Nanobody variants against the mRNA interferase YafQ

The surface of the mRNA interferase YafQ covered by this nanobody took in the N-terminal strand, two helices bearing aromatic, aliphatic and acidic side chains, and a loop and strand from later in the chain. All structures were modelled, and every effect on binding described here came from a computed assessment of the interface rather than from an experiment.

Target sequence: MKIRTAPTFERNYKALKKKHYDMNKFEVVLDLLLSQDIEQLVYKYKDHALKGNKKGLRELHIENDWLLVYRIDNGCLELWLLATGSHDQVFRNT

Starting nanobody: QVQLVESGGGLVQPGGSLRLSCAASGFDPSKYRLYEMGWFRQAPGQGLEAVAAIFIKNGRTYYADSVKGRFTISRDNSKNTLYLQMNSLRAEDTAVYYCAALVRPPGRGFGIDYYWGQGTLVTVSS

A model of the two together, with the target as the first chain:
């Protein structure tokens, strides 16, 4: 699986690091994504598909107000990290 | 130091079969987490194409649409060996085939590494 990042995600990630978020929590979630541990993603991180004009995207909660929006393409060969942060940050201006 | 060595390439007629092997050595699981292994190919003048992959934790597999039903990926955990069984070969399958391992050292954020073999040539010619 190849990781690809949207420019928005890269800015979000850098901002969260600068604010001293616990990035180990992101790495735990990334391990589950790279391992395709769907059960833990759903039960622990509320992983779910987005609907409507965001169909094909998925969202999970690293914490209650720390989201990750992502997509898996090419039958699990590409993991696209699209946005991360609070609900306001992730869905504002999208 | 992680090394991947492919073998099993060669010349074969259309409709024939080959089995590729990839031996992994020097892999220290205390330093790296291995997430997947896979096969990629590159025809002359083309970019790399992902052919097949297997996820280490759950054994799920991926195949490119062009090879589904003809190619089978498998892994022998006890020997750290990855296989690609290629059946019903076509001229368009002619390429250098590369074994790859996807790993991540701890504390790298969203960084991952691919380790690549040197490749094995498969030629399908009438």
């Amino acid at each position: 699986m190849k990781i690809r990042t949207a420019p928005t995600f890269e800015r979000n990630y850098k901002a969260l690091k600068k604010k001293h978020y616990d990035m180990n929590k992101f790495e735990v979630v990334l391990d589950l994504l790279l391992s395709q541990d769907i059960e833990q993603l759903v039960y622990k991180y509320k992983d779910h598909a987005l609907k409507g004009n965001k169909k094909g995207l998925r969202e999970l909660h690293i914490e209650n107000d720390w989201l990750l929006v992502y997509r898996i393409d090419n039958g699990c060969l590409e993991l696209w990290l699209l946005a991360t942060g609070s609900h306001d940050q992730v869905f504002r201006n999208t | 130091q992680v090394q991947l060595v492919e073998s099993g390439g060669g010349l074969v007629q259309p409709g024939g079969s080959l089995r590729l092997s990839c031996a992994a050595s020097g892999f220290d699981p205390s330093k790296y987490r291995l997430y997947e292994m896979g096969w990629f190919r590159q025809a002359p003048g083309q970019g790399l194409e992902a052919v097949a992959a297997i996820f280490i934790k759950n054994g799920r597999t991926y195949y490119a649409d062009s090879v589904k039903g003809r190619f089978t990926i498998s892994r022998d955990n006890s020997k750290n060996t990855l296989y690609l069984q290629m059946n019903s070969l076509r001229a368009e399958d002619t390429a250098v085939y590369y074994c790859a391992a996807l790993v991540r050292p701890p504390g790298r954020g969203f960084g991952i590494d691919y380790y690549w073999g040197q490749g094995t040539l498969v030629t399908v010619s009438s």

Residues are numbered sequentially along each chain, not by an antibody scheme. Each variant was made from the baseline, the best design up to that point, and compared with it. All mutations were in the nanobody.

R33S, in CDR1, was predicted to be neutral. The arginine had formed a salt bridge with D31 on a target helix, whereas the short serine made no lasting contact. That charge pair apparently contributed little, perhaps because the binder's Y35 and R104 also engaged the same aspartate.

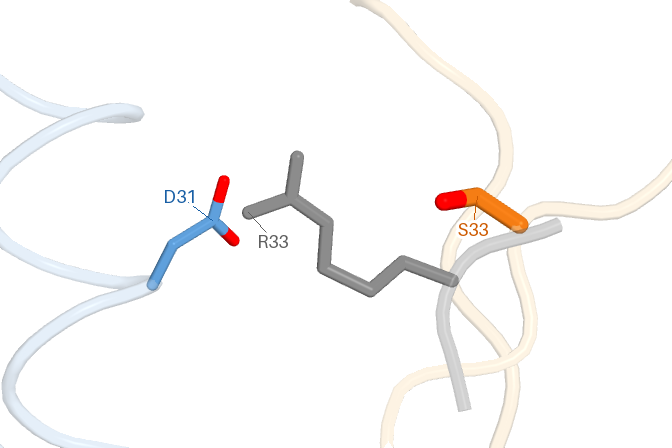
R33S beside target D31, with the old side chain in gray, the new one in orange and target residues in blue. Each close-up shows one of several predicted models, with close polar atoms joined by dashes; the discussion ignores those that don't recur across predictions.

Y62F, in CDR2, was expected to leave affinity unchanged. Tyrosine had rested against target N74, G75 and L77, and phenylalanine retained the contacts with N74 and L77. The hydroxyl seemed dispensable in this setting, and the starting design remained the baseline.

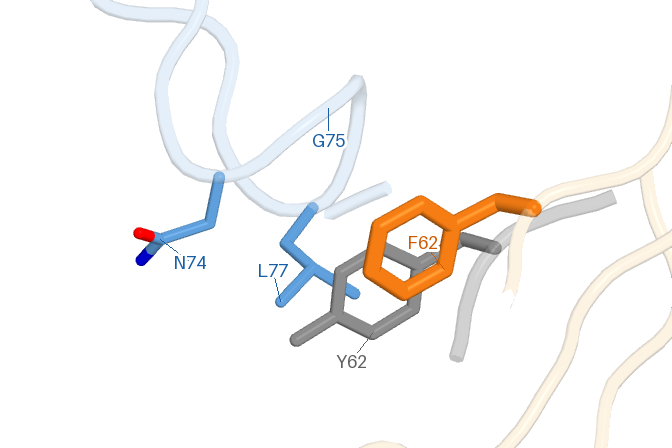
Y62F with target residues N74, G75 and L77.

For Y35L, in CDR1, the prediction was neutral. The tyrosine had hydrogen-bonded to target D31 and lain against both D31 and L34, while leucine touched only L34. Elsewhere, binder R104 gained contact with target L34, and the backbone of binder R108 formed a hydrogen bond to target E27, which may have offset the loss.

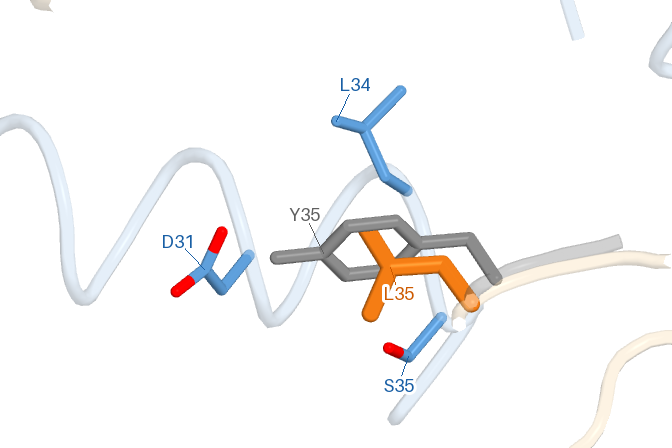
Y35L with target residues D31, L34 and S35.

I112V, in CDR3, was expected to enhance affinity. Isoleucine had sat against K2 and I3 of the target's N-terminal strand. Valine, one carbon smaller, kept I3 and met the helix residue L34 in place of K2, suggesting a better fit between two hydrophobic side chains. Although binder E36 stopped packing against target M1, this variant became the baseline.

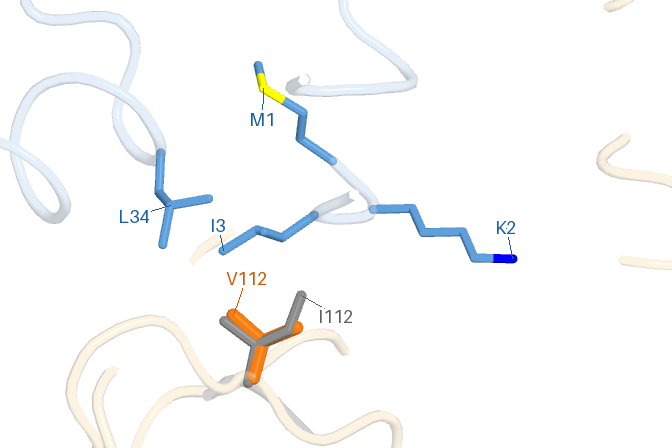
I112V with target residues M1, K2, I3 and L34.

R33Y made no appreciable difference to predicted affinity. The salt bridge to target D31 gave way to ring packing against that residue and a hydrogen bond to target S35. Binder R104 picked up a salt bridge with D31, and binder N58 bonded to the S35 backbone. One set of contacts seemed to substitute for the other, and R33 was retained.

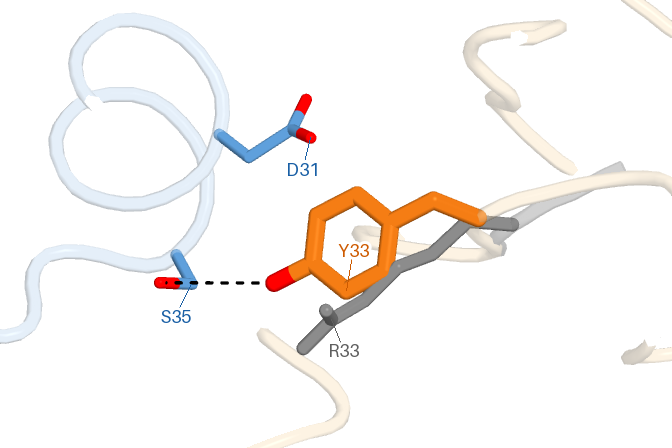
R33Y with target residues D31 and S35.

Y35F was predicted to be neutral. Removing the hydroxyl cost the hydrogen bond to target D31, but the ring still covered D31 and L34 and now reached S35, while binder R104 paired with D31. As with leucine at this position, the hydrogen bond appeared to be replaceable.

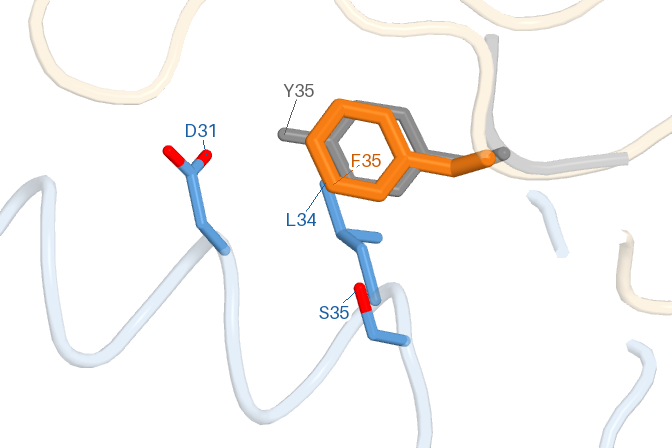
Y35F with target residues D31, L34 and S35.

Y62R+G107A was expected to bind about as well as the baseline. Y62, which in this baseline leaned on target G75, became an arginine that hydrogen-bonded to the G75 backbone and lay against C76. In CDR3, both position 107 and G109 lost their backbone hydrogen bonds to target E27, while F110 gained contact with target L30 and V112 with target K2. Gains and losses may have cancelled, and neither mutation was kept.

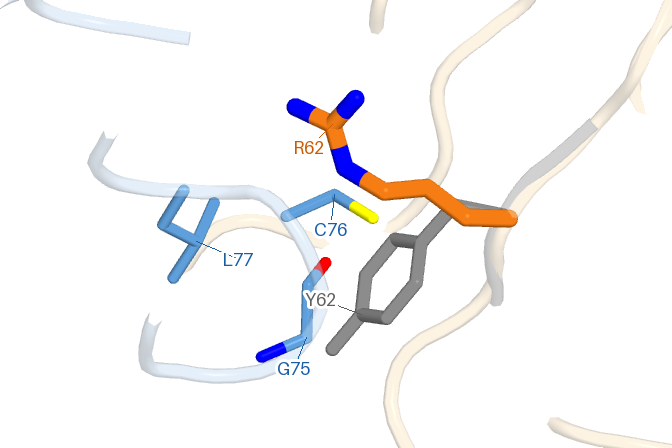
Y62R with target G75, C76 and L77, with the old binder laid onto the new pose.

Y62R+F110V was predicted to be deleterious. In the baseline, Y62 had touched target G75, and F110 of CDR3 had nestled among target T5, F9, Y13 and F26. The variant could not be placed reliably on the target, so its contacts were uncertain. Since Y62R had been tolerated alongside G107A, a plausible cause was that valine was too small for this largely aromatic pocket, though F110V was not tried alone.

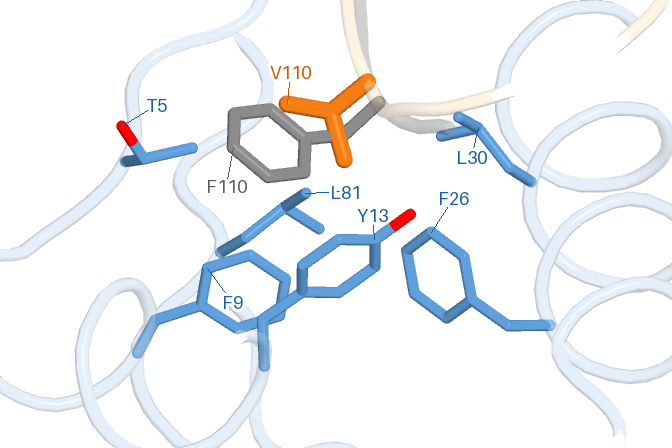
F110V with target residues T5, F9, Y13, F26, L30 and L81.

R33Y+F110I was expected to be a weaker binder. Y33 held no stable contact here, and binder R104 supplied a salt bridge to target D31 in place of the one from R33. Isoleucine at 110 still reached target F9, Y13 and F26, exchanging T5 for L30. Because R33Y alone had been neutral on the same baseline, F110I was the likely cause. A branched aliphatic group presumably matched the pocket's aromatic walls less well than a flat ring.

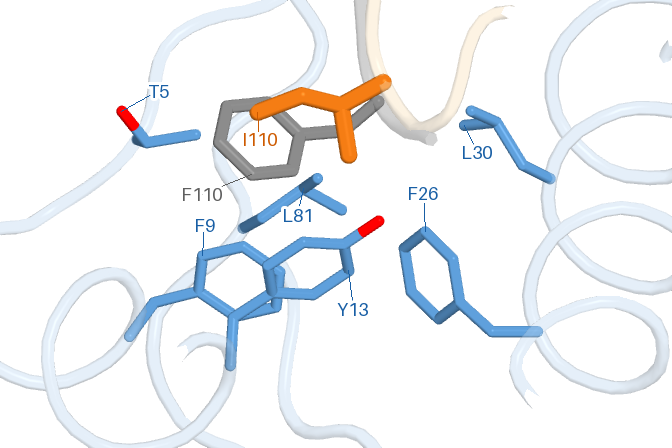
F110I with target residues T5, F9, Y13, F26, L30 and L81.

The predicted effect of G107N was neutral. The glycine backbone had hydrogen-bonded to target E27, and asparagine made no persistent contact. Together with the earlier alanine, this suggested that this part of CDR3 could accept a side chain and give up that bond at little cost.

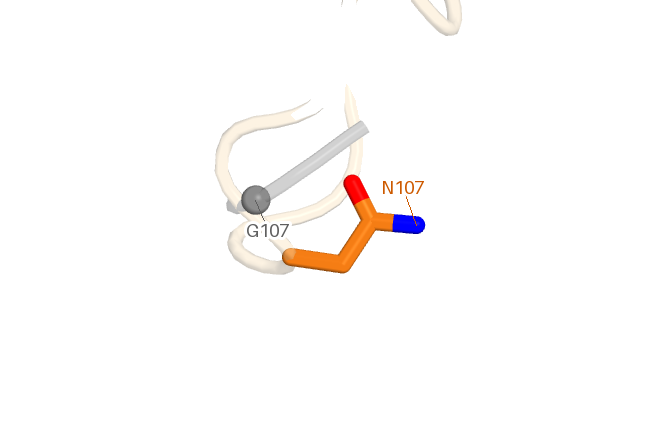
G107N, with the old binder laid onto the new pose and no target residue close enough to be drawn.

R60H, in CDR2, was not expected to alter affinity. Arginine and histidine both merely grazed target Q36, so there was probably little interaction to lose or gain by changing size and charge. The baseline still carried only I112V.

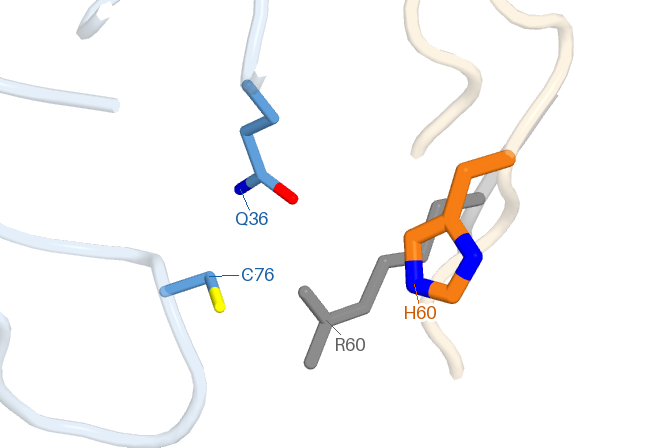
R60H with target residues Q36 and C76.

Y114V, in CDR3, was expected to reduce affinity. The tyrosine had made only glancing contact with target M1 and K2 in this baseline, and valine had no steady partner. So small a change in contacts did not readily explain the result. The ring may have helped support the CDR3 loop or shelter the target's N terminus.

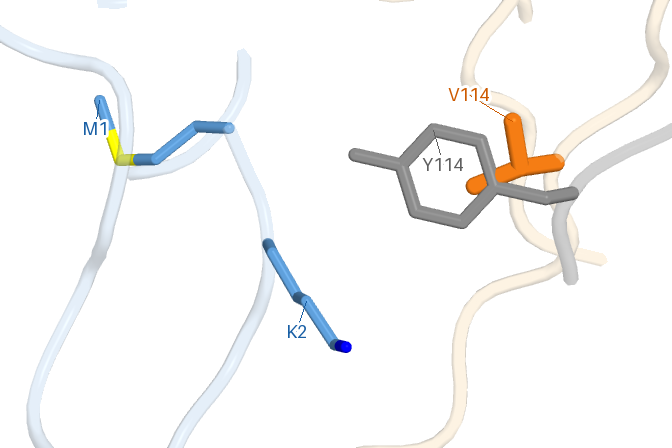
Y114V with target residues M1 and K2.

Y35I was predicted to be deleterious. Isoleucine kept target L34 but lost both the hydrogen bond and the packing with D31. New contacts from binder F55 to target L34, N58 to the target S35 backbone and R104 to target D31 did not make up the difference. Leucine had lost the same contacts without penalty, albeit on the starting design, so the trouble may have been isoleucine's branching next to the backbone.

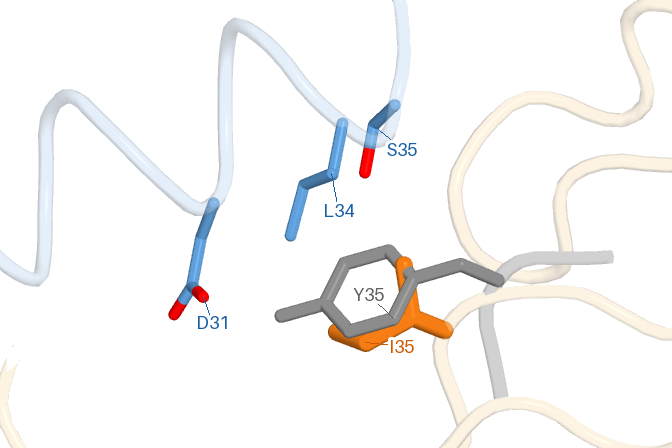
Y35I with target residues D31, L34 and S35.

N58V+R108K was expected to be a much stronger binder. In CDR2, asparagine had only brushed target S35 and Q36, whereas valine settled against D37. In CDR3, arginine had been marginally in touch with target E27, lysine had no regular contact, and neighbouring G109 lost its backbone hydrogen bond to E27. The valine packing may have helped, but the contacts hardly accounted for so large a gain, and neither mutation was tried separately. Both entered the baseline.

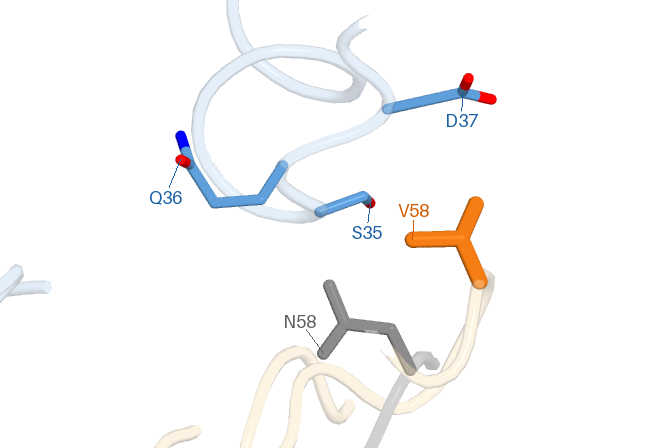
N58V with target residues S35, Q36 and D37.

For K57Q, in CDR2, the prediction was deleterious. Lysine had lain along target S35 and formed a salt bridge with D37. Glutamine preserved the S35 contact but, being uncharged, could not keep the bridge. This pointed to a need for positive charge beside this acidic stretch of the target.

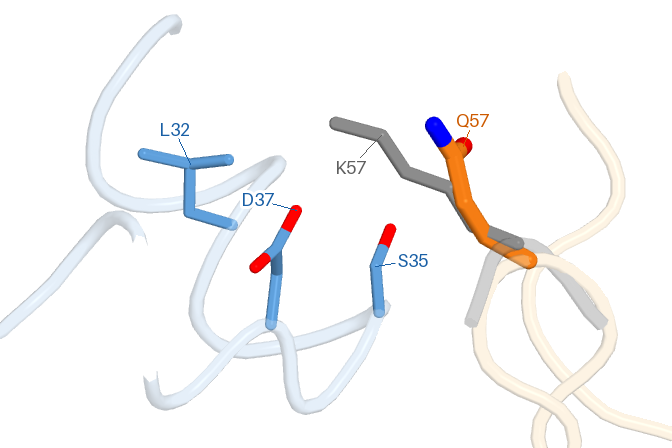
K57Q with target residues L32, S35 and D37.

V58S+F110Y was expected to reduce affinity. Serine traded the valine's packing against target D37 for a hydrogen bond to the S35 backbone. Tyrosine at 110 touched the same target residues as phenylalanine had: T5, F9, Y13, F26 and L81. Binder Y62 also gained contact with target L77, and the G107 and G109 backbones bonded to target E27. The penalty could have come from lost packing at 58, from burying a hydroxyl in a nonpolar pocket, or from both.

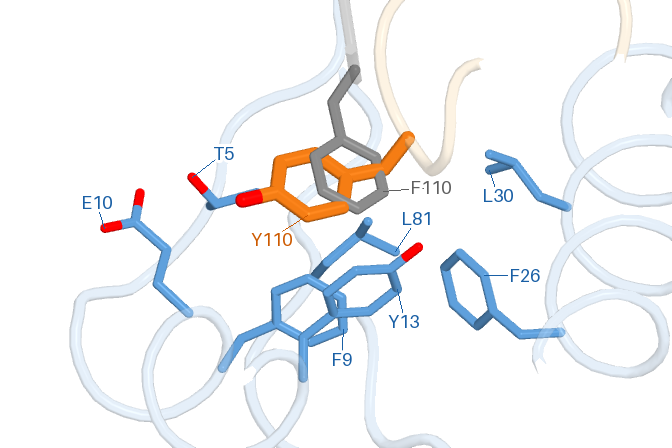
F110Y with target residues T5, F9, E10, Y13, F26, L30 and L81.

K57R was predicted to be neutral. Arginine gave up the lysine's contacts with target S35 and D37 and formed a salt bridge with D31 instead. Set beside the glutamine result, this suggested that having a charge pair mattered more than which aspartate took part. Lysine stayed in the baseline.

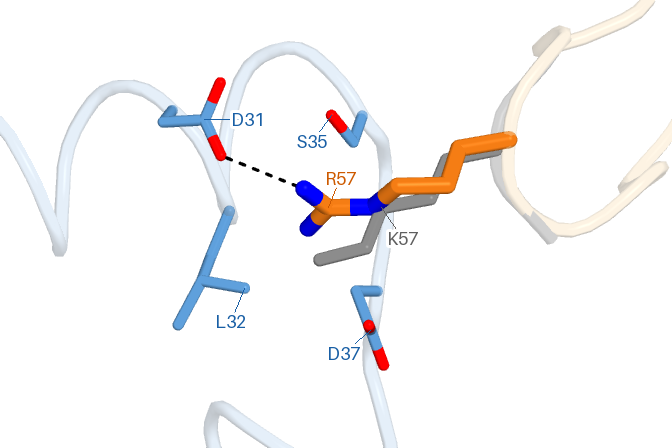
K57R with target residues D31, L32, S35 and D37.

R104K, in CDR3, was predicted to be beneficial. Lysine maintained the salt bridge to target E27 while dropping the arginine's contact with L30. Across the interface, binder Y62 gained a hydrogen bond to the target N74 backbone and packing against N74 and L77, and binder F55 lost contact with target C76. The slimmer cation may have let the nanobody seat itself better, and the mutation was carried forward.

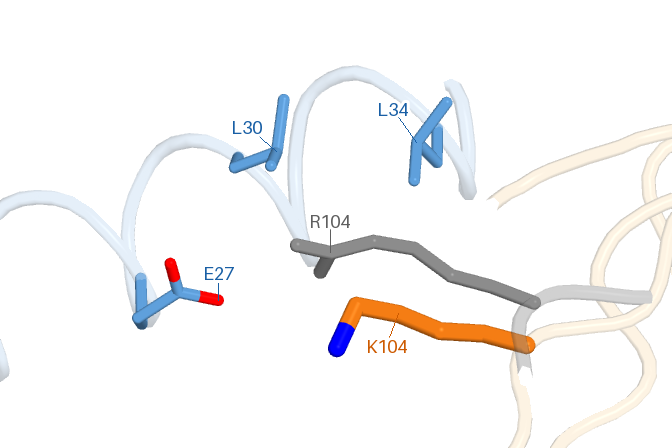
R104K with target residues E27, L30 and L34.

The best design overall was N58V+R104K+R108K+I112V, which was expected to be a much stronger binder than the starting nanobody. Its interface was modelled with confidence. In that model, binder K108 hydrogen-bonded to target N24 and rested against E27, and binder R60 met target I38.

Final sequence: QVQLVESGGGLVQPGGSLRLSCAASGFDPSKYRLYEMGWFRQAPGQGLEAVAAIFIKVGRTYYADSVKGRFTISRDNSKNTLYLQMNSLRAEDTAVYYCAALVKPPGKGFGVDYYWGQGTLVTVSS

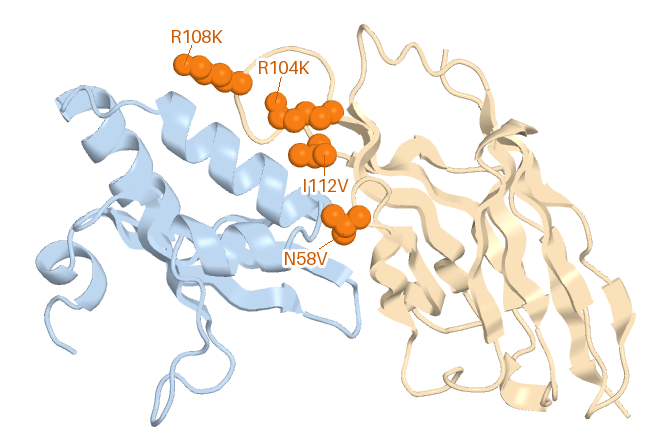
The whole final complex, with the target in pale blue, the binder in pale orange and side chains that differ from the start as orange spheres.

Taken together, the predictions favored a binder with phenylalanine at 110, in the pocket lined by target F9, Y13 and F26, and a compact valine at 112 against target I3 and L34. Around this hydrophobic centre they favored positive charges facing the target's acidic residues: lysine over arginine at 104 opposite E27, and either one at 57 near D37 or D31. Valine at 58 and lysine at 108 were favored as a pair. Binder position 35 accepted tyrosine, phenylalanine or leucine against target L34, and tyrosine was preferred to valine at 114. Positions 33, 60, 62 and 107 appeared more permissive.

The predictions argued against isoleucine at 35, removing the charge at 57 and shrinking 114 to valine. Every variant that replaced F110, whether with valine, isoleucine or tyrosine, was also expected to bind more weakly, although each carried a second mutation. Extra hydrogen bonds were a poor guide to predicted affinity on this surface, where side-chain fit and well-placed charge appeared to count for more.